# Fitting a minibinder to a helical surface of mixed polarity

How can one small protein cover exposed hydrophobic side chains while accommodating the charges beside them? This is the problem posed by a helical site on a DUF4041 domain-containing protein from Acinetobacter. Every structure and binding effect described here is predicted by computation rather than measured.

Target sequence, possibly one domain of the protein: MTHVFNSKADLYLSRLRHDNLGELIQSLQDDFILINHYGAAFSYARIHESFLSLRLEELKFAALVLEFKENQQEQQTQMQVHMMEG

Starting 71-residue minibinder: MSKEEFAEYLRAAREDLERIAAALEKLSPRARVVVEAASDFFDRVSRRPGDPDEGARLIERVLALLKSLLN

Here is the predicted structure of the unmutated complex.
Amino acid sequence: MTHVFNSKADLYLSRLRHDNLGELIQSLQDDFILINHYGAAFSYARIHESFLSLRLEELKFAALVLEFKENQQEQQTQMQVHMMEG
Amino acid sequence: MSKEEFAEYLRAAREDLERIAAALEKLSPRARVVVEAASDFFDRVSRRPGDPDEGARLIERVLALLKSLLN
């Protein structure tokens, strides 16, 4: 069941945009609950909450990096336009 | 990998983080927020690694994301 959870977290990282972090966080939290529910029903090992927390923090960090990159690109474009006008 | 190997890996990863952090903060003082978030993430992994191989993968992704800001 850990493989399924990791596959979901990796998928959400690949789909991350500046406007969907909250949606992806909720989806991964829902997956955690569902995967642990089925795991308990089939006597599979439970995924610990601390691992969910780590994957959620990873998503939040990736979103922070994406935001920083977009701000850098905006500043660089504005600087290039200014230089061309000068 | 073993717990001892993970500890050595984590020390090397923190040295990389410090080097990247110095470069990023010279480019943009605003990068301090991103650097502090990465450092906090390393601390979280070190306190609750679970599986060392999984912890190392997460550390590598965070380092790769930070490095992408230098390019």

The binder's second and third helices lie along target Phe51, Leu54, Phe61, Leu64, Val65 and Phe68, a nonpolar strip bordered by charged residues. Each design applies the binder mutations in its heading to the incumbent, the best design so far.

## Serine 28 to asparagine, arginine 30 to lysine, valine 34 to asparagine

This design scores below the starting incumbent. Binder Asn28, in a loop, and Lys30, in helix 2, lean more closely on target Phe68. However, Asn34 only grazes target Phe61, Leu64 and Phe68, against which valine sits snugly. A polar amide probably suits this oily patch poorly.

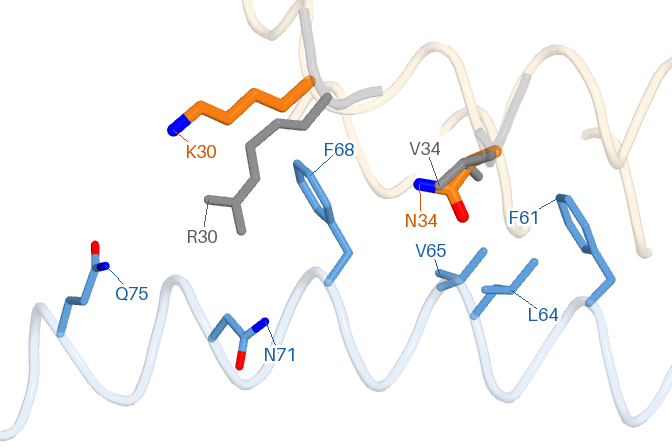
Valine 34 to asparagine and arginine 30 to lysine near target Phe61 and Phe68, with old side chains gray, new ones orange and target residues blue. These views use one predicted model apiece and draw its polar contacts as dashes; the description keeps to bonds found in a majority of the models.

## Arginine 30 to leucine, alanine 31 to glutamate, arginine 44 to tyrosine

The predicted effect is strongly negative, and no reliable complex emerges. In the incumbent, binder Ala31 meets target Phe68 and binder Arg44 meets target Glu57. Placing a carboxylate beside the ring, or removing a positive charge beside the acid, could each be costly.

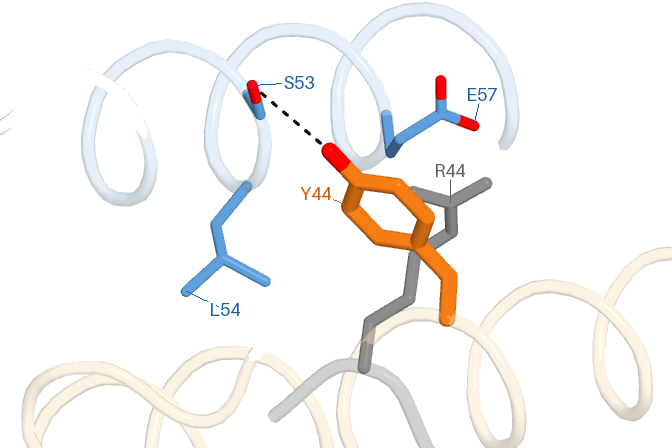
Arginine 44 to tyrosine, with target Ser53, Leu54 and Glu57.

## Serine 28 to aspartate, valine 33 to threonine, valine 34 to isoleucine

Predicted affinity is about unchanged, so the incumbent stays. Binder Ile34 adds target Val65 to valine's contacts, while binder Asp28 and Arg30 engage target Phe68 and Gln75, respectively. Threonine at 33 loses target Leu64, perhaps cancelling these gains.

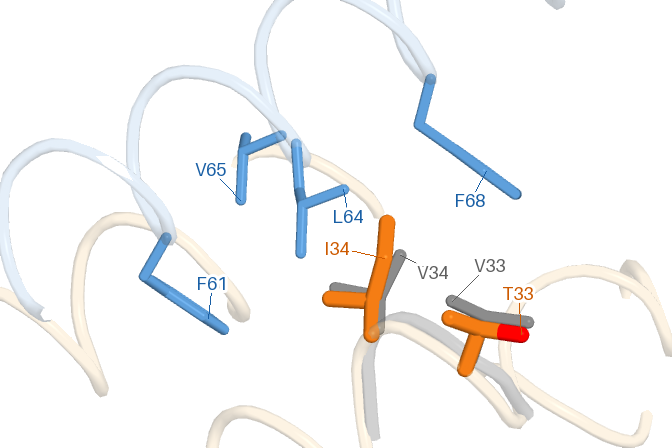
Valine 34 to isoleucine and valine 33 to threonine, with target Phe61, Leu64, Val65 and Phe68.

## Arginine 30 to valine, valine 62 to glutamate, leucine 66 to tryptophan

The design is far inferior by the score and cannot be placed with confidence. Binder Val62 and Leu66, on helix 3, both rest against target Phe61. A buried charge and a bulky indole plausibly disrupt that fit.

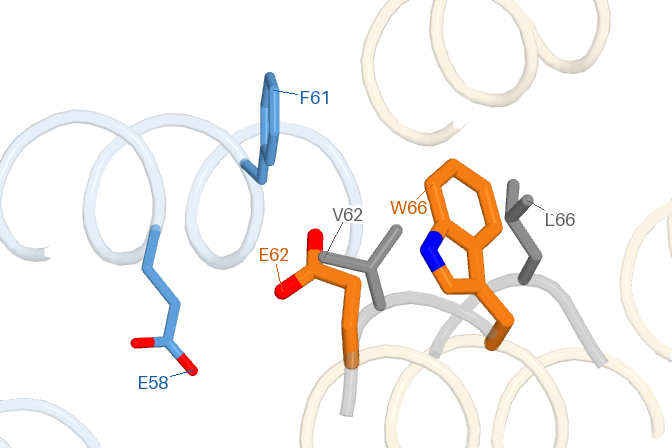
Valine 62 to glutamate and leucine 66 to tryptophan, with target Glu58 and Phe61.

## Alanine 38 to glutamine, glutamate 54 to leucine, serine 68 to alanine

These mutations are predicted to destabilize the complex greatly, leaving its geometry uncertain. Glutamine may crowd target Phe61, which binder Ala38 touches. The binder also loses an acid beside target Phe51 and the hydroxyl that hydrogen-bonds to target Lys69.

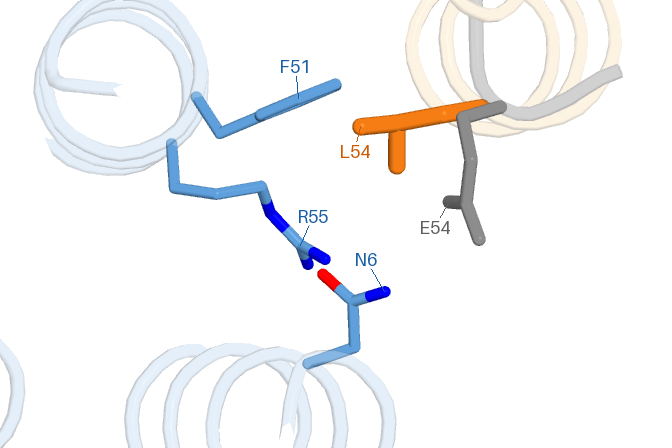
Glutamate 54 to leucine, with target Asn6, Phe51 and Arg55.

## Arginine 30 to valine, alanine 38 to leucine, arginine 44 to tyrosine

Predicted affinity is much lower, with no dependable binding arrangement. Leucine is nonpolar, so any difficulty in replacing binder Ala38 against target Phe61 probably concerns size. The other two mutations also appear in earlier poor designs and may share responsibility.

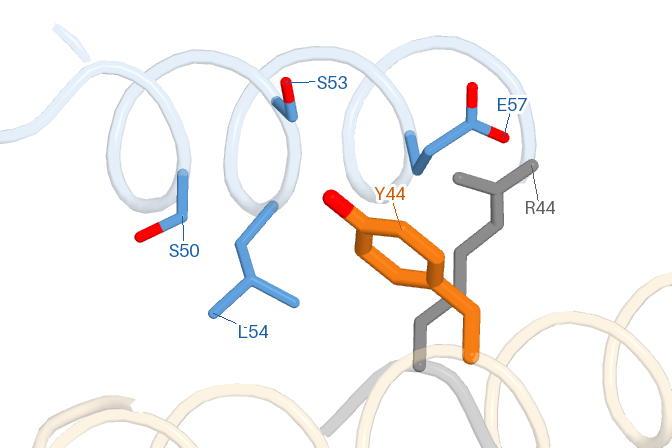
Arginine 44 to tyrosine, with target Ser50, Ser53, Leu54 and Glu57.

## Valine 45 to isoleucine, arginine 48 to glutamate, leucine 66 to arginine

This combination scores far below the incumbent, and its contacts are unresolved. The original binder residues touch target Leu54, Ser50 and Phe61, respectively. Exchanging leucine for a charged side chain at the ring is a likely cost, although the charge reversal in the binder's loop may also matter.

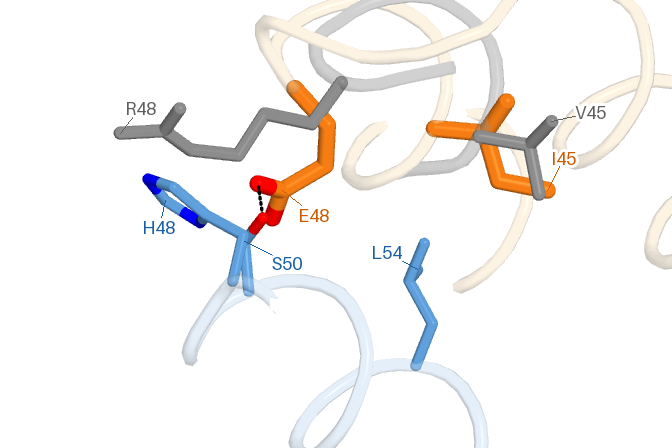
Arginine 48 to glutamate and valine 45 to isoleucine, with target His48, Ser50 and Leu54.

## Valine 33 to tyrosine, alanine 38 to glutamine, leucine 65 to tyrosine

A large negative effect is predicted, without a trustworthy structure. In the incumbent, binder Val33 contacts target Leu64, while binder Ala38 and Leu65 flank target Phe61. All three replacements are larger and may hold the helices apart.

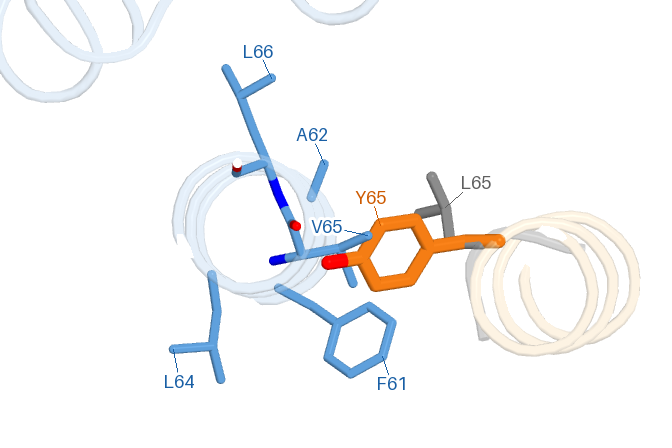
Leucine 65 to tyrosine, superimposed on the incumbent's pose, with target Phe61, Ala62 and Val65.

## Serine 28 to aspartate, serine 46 to alanine, leucine 58 to methionine

This design is superior by the score and becomes the incumbent, carrying all three mutations forward. Binder Met58 keeps leucine's contacts with target Leu54 and Arg55 and adds target Phe51 and Glu58, as a longer, flexible chain can. Binder Asp28 settles against target Phe68, binder Ala46 makes no lasting contact, and binder Val45 loses target Leu54. The broader packing may help, but no single mutation can be credited.

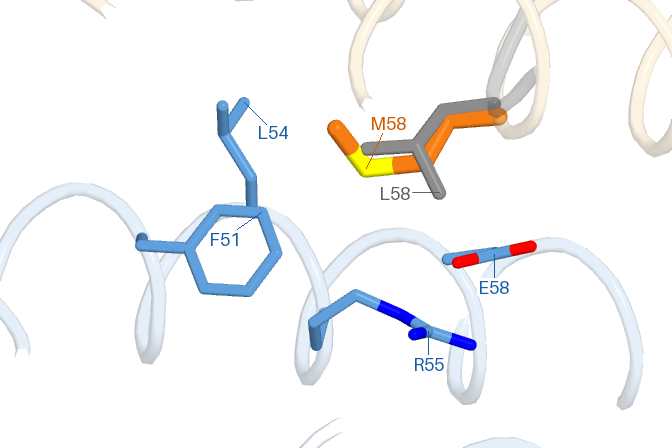
Leucine 58 to methionine, with target Phe51, Leu54, Arg55 and Glu58.

## Arginine 30 to threonine, valine 34 to leucine, glutamate 54 to phenylalanine

Predicted affinity falls far below that of the new incumbent. The hydrogen bonds from binder Arg30 to target Gln75 and from binder Glu54 to target Asn6 disappear, and binder Leu34 trades target Phe61 for Val65. Phenylalanine spreads across target Phe51, Leu54 and Arg55, but apparently cannot repay these losses.

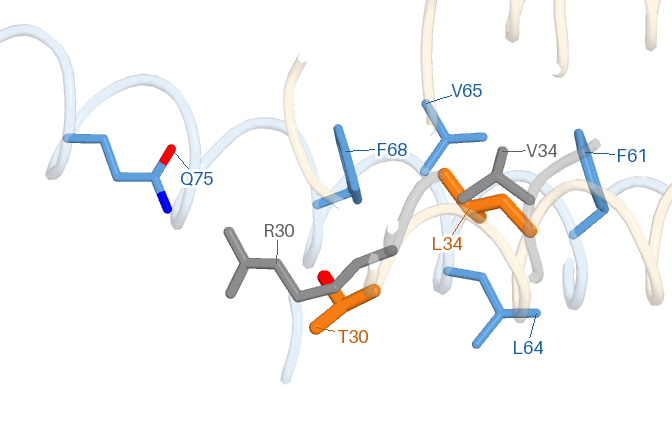
Valine 34 to leucine and arginine 30 to threonine, with target Phe61, Val65, Phe68 and Gln75.

## Glutamate 54 to asparagine, arginine 61 to lysine, serine 68 to aspartate

The design scores about level with the incumbent and is not retained. Binder Asn54 preserves the hydrogen bond to target Asn6. Lysine forfeits arginine's salt bridges to target Asp10 and Glu58, but bridges from binder Asp68 to target Lys69 and binder Arg57 to target Asp10 may compensate.

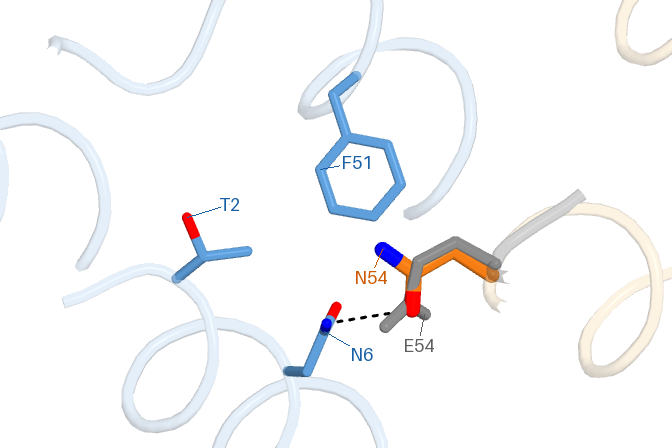
Glutamate 54 to asparagine, with target Thr2, Asn6 and Phe51.

## Aspartate 28 to leucine, glutamate 54 to alanine, valine 62 to tryptophan

Severe destabilization is predicted, and the binder finds no convincing placement. Alanine cannot make glutamate's hydrogen bond to target Asn6, and tryptophan probably overfills the space that valine occupies beside target Phe61.

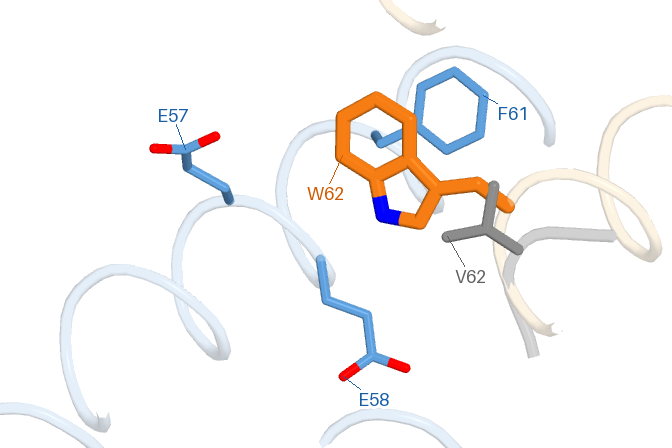
Valine 62 to tryptophan, with target Glu57, Glu58 and Phe61.

## Arginine 48 to proline, methionine 58 to phenylalanine, leucine 69 to phenylalanine

By the score this design is greatly inferior, and its interface is undefined. Binder Arg48 and Met58 both contact target Phe51 and Leu54 in the incumbent, while binder Leu69 fits among target Val65, Phe68 and Lys69. Rigid rings may fit these spaces badly, and proline may distort the loop.

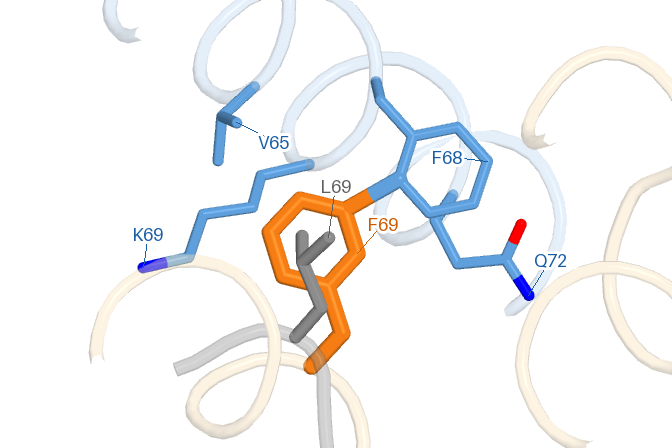
Leucine 69 to phenylalanine, with target Val65, Phe68, Lys69 and Gln72.

## Alanine 37 to valine, alanine 38 to aspartate, phenylalanine 41 to tyrosine

Predicted affinity drops sharply, with no credible model of the complex. Both binder alanines lie against target Phe61, where added bulk or charge is probably unwelcome. Tyrosine also adds a hydroxyl to the ring that spans target Leu54, Glu57 and Glu58.

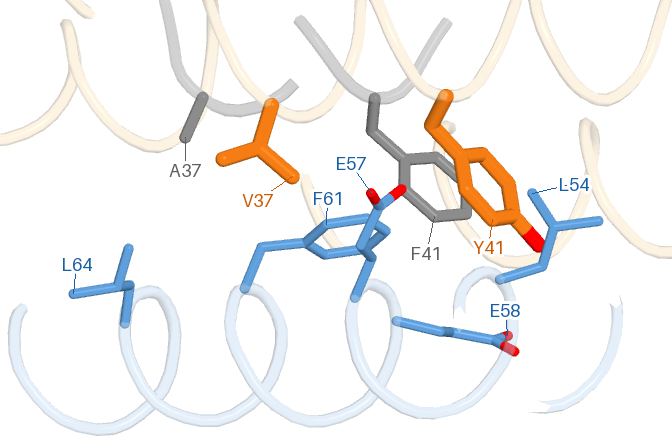
Phenylalanine 41 to tyrosine and alanine 37 to valine, with target Leu54, Glu57, Glu58 and Phe61.

## Serine 39 to arginine, arginine 48 to valine, methionine 58 to leucine

The predicted effect is roughly neutral, and the incumbent stands. Binder Leu58 gives up target Phe51 and Glu58, while binder Arg39 has no consistent partner. Binder Val45 and Val48 touch target Leu54, and binder Arg61 reaches target Leu13, possibly balancing the loss. Methionine thus appears dispensable in this setting.

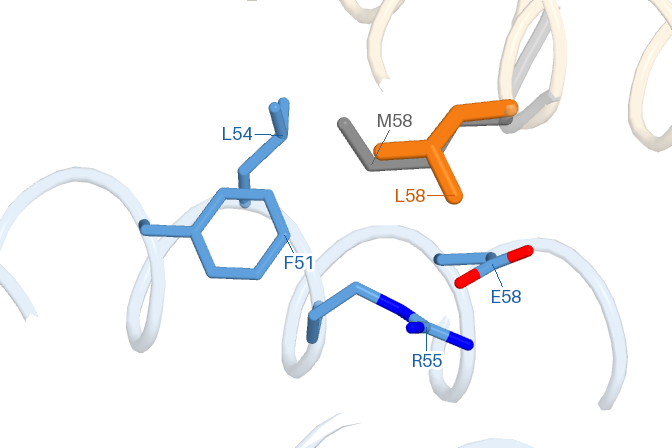
Methionine 58 to leucine, with target Phe51, Leu54, Arg55 and Glu58.

## Valine 34 to alanine, glutamate 54 to aspartate, leucine 65 to arginine

This design scores above the incumbent and replaces it. Binder Arg65 relinquishes target Phe61 and Val65, keeps target Ala62, and hydrogen-bonds to the backbone of target Leu13. Binder Asp54 still engages target Asn6 and Phe51. Binder Ala34 retains target Leu64 and Phe68 but loses Phe61, and binder Asp28 slips off target Phe68. Arginine's reach to a backbone acceptor may outweigh the reduced packing, although its contribution is not isolated.

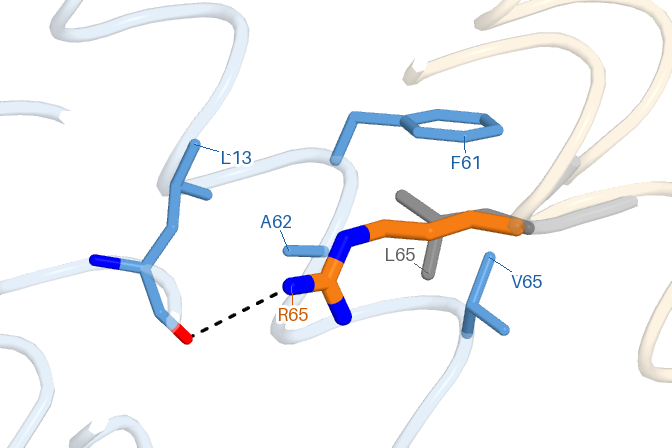
Leucine 65 to arginine, with target Leu13, Phe61, Ala62 and Val65.

## What this target wants from a binder

The best design overall scores above the start and differs from it by Asp28, Ala34, Ala46, Asp54, Met58 and Arg65. Its interface is confidently predicted.

Final sequence: MSKEEFAEYLRAAREDLERIAAALEKLDPRARVAVEAASDFFDRVARRPGDPDDGARMIERVLARLKSLLN

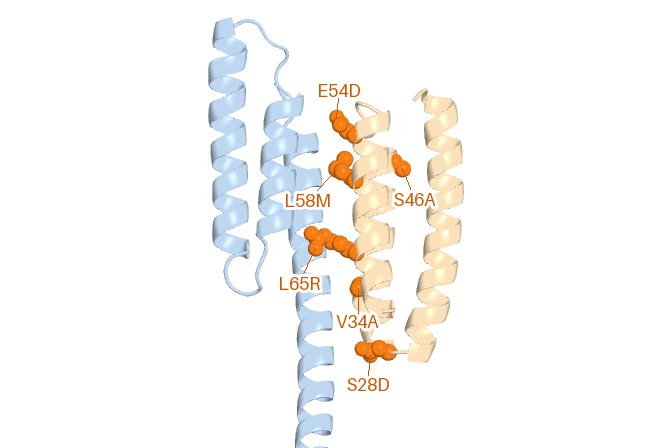
The final complex, with the target pale blue, the binder pale orange and side chains that differ from the start as orange spheres.

The predictions favor a close nonpolar enclosure for target Phe61, built from alanines at binder 37 and 38, valine at 62 and leucine at 66. Binder Phe41 and methionine or leucine at 58 cover target Leu54. Binder Leu69 and alanine, valine or isoleucine at 34 cover target Phe68.

Around this core, they favor polar partners: a hydrogen-bonding residue at binder 54 for target Asn6, arginine at binder 65 for the target Leu13 backbone, and serine or aspartate at binder 68 for target Lys69. Binder Arg61 pairs with target Asp10 and Glu58, though other salt bridges may substitute.

They disfavor bulk or charge at binder 38, 62 and 66, and nonpolar replacements at 54. Because the mutations come in groups, each of these preferences remains an inference.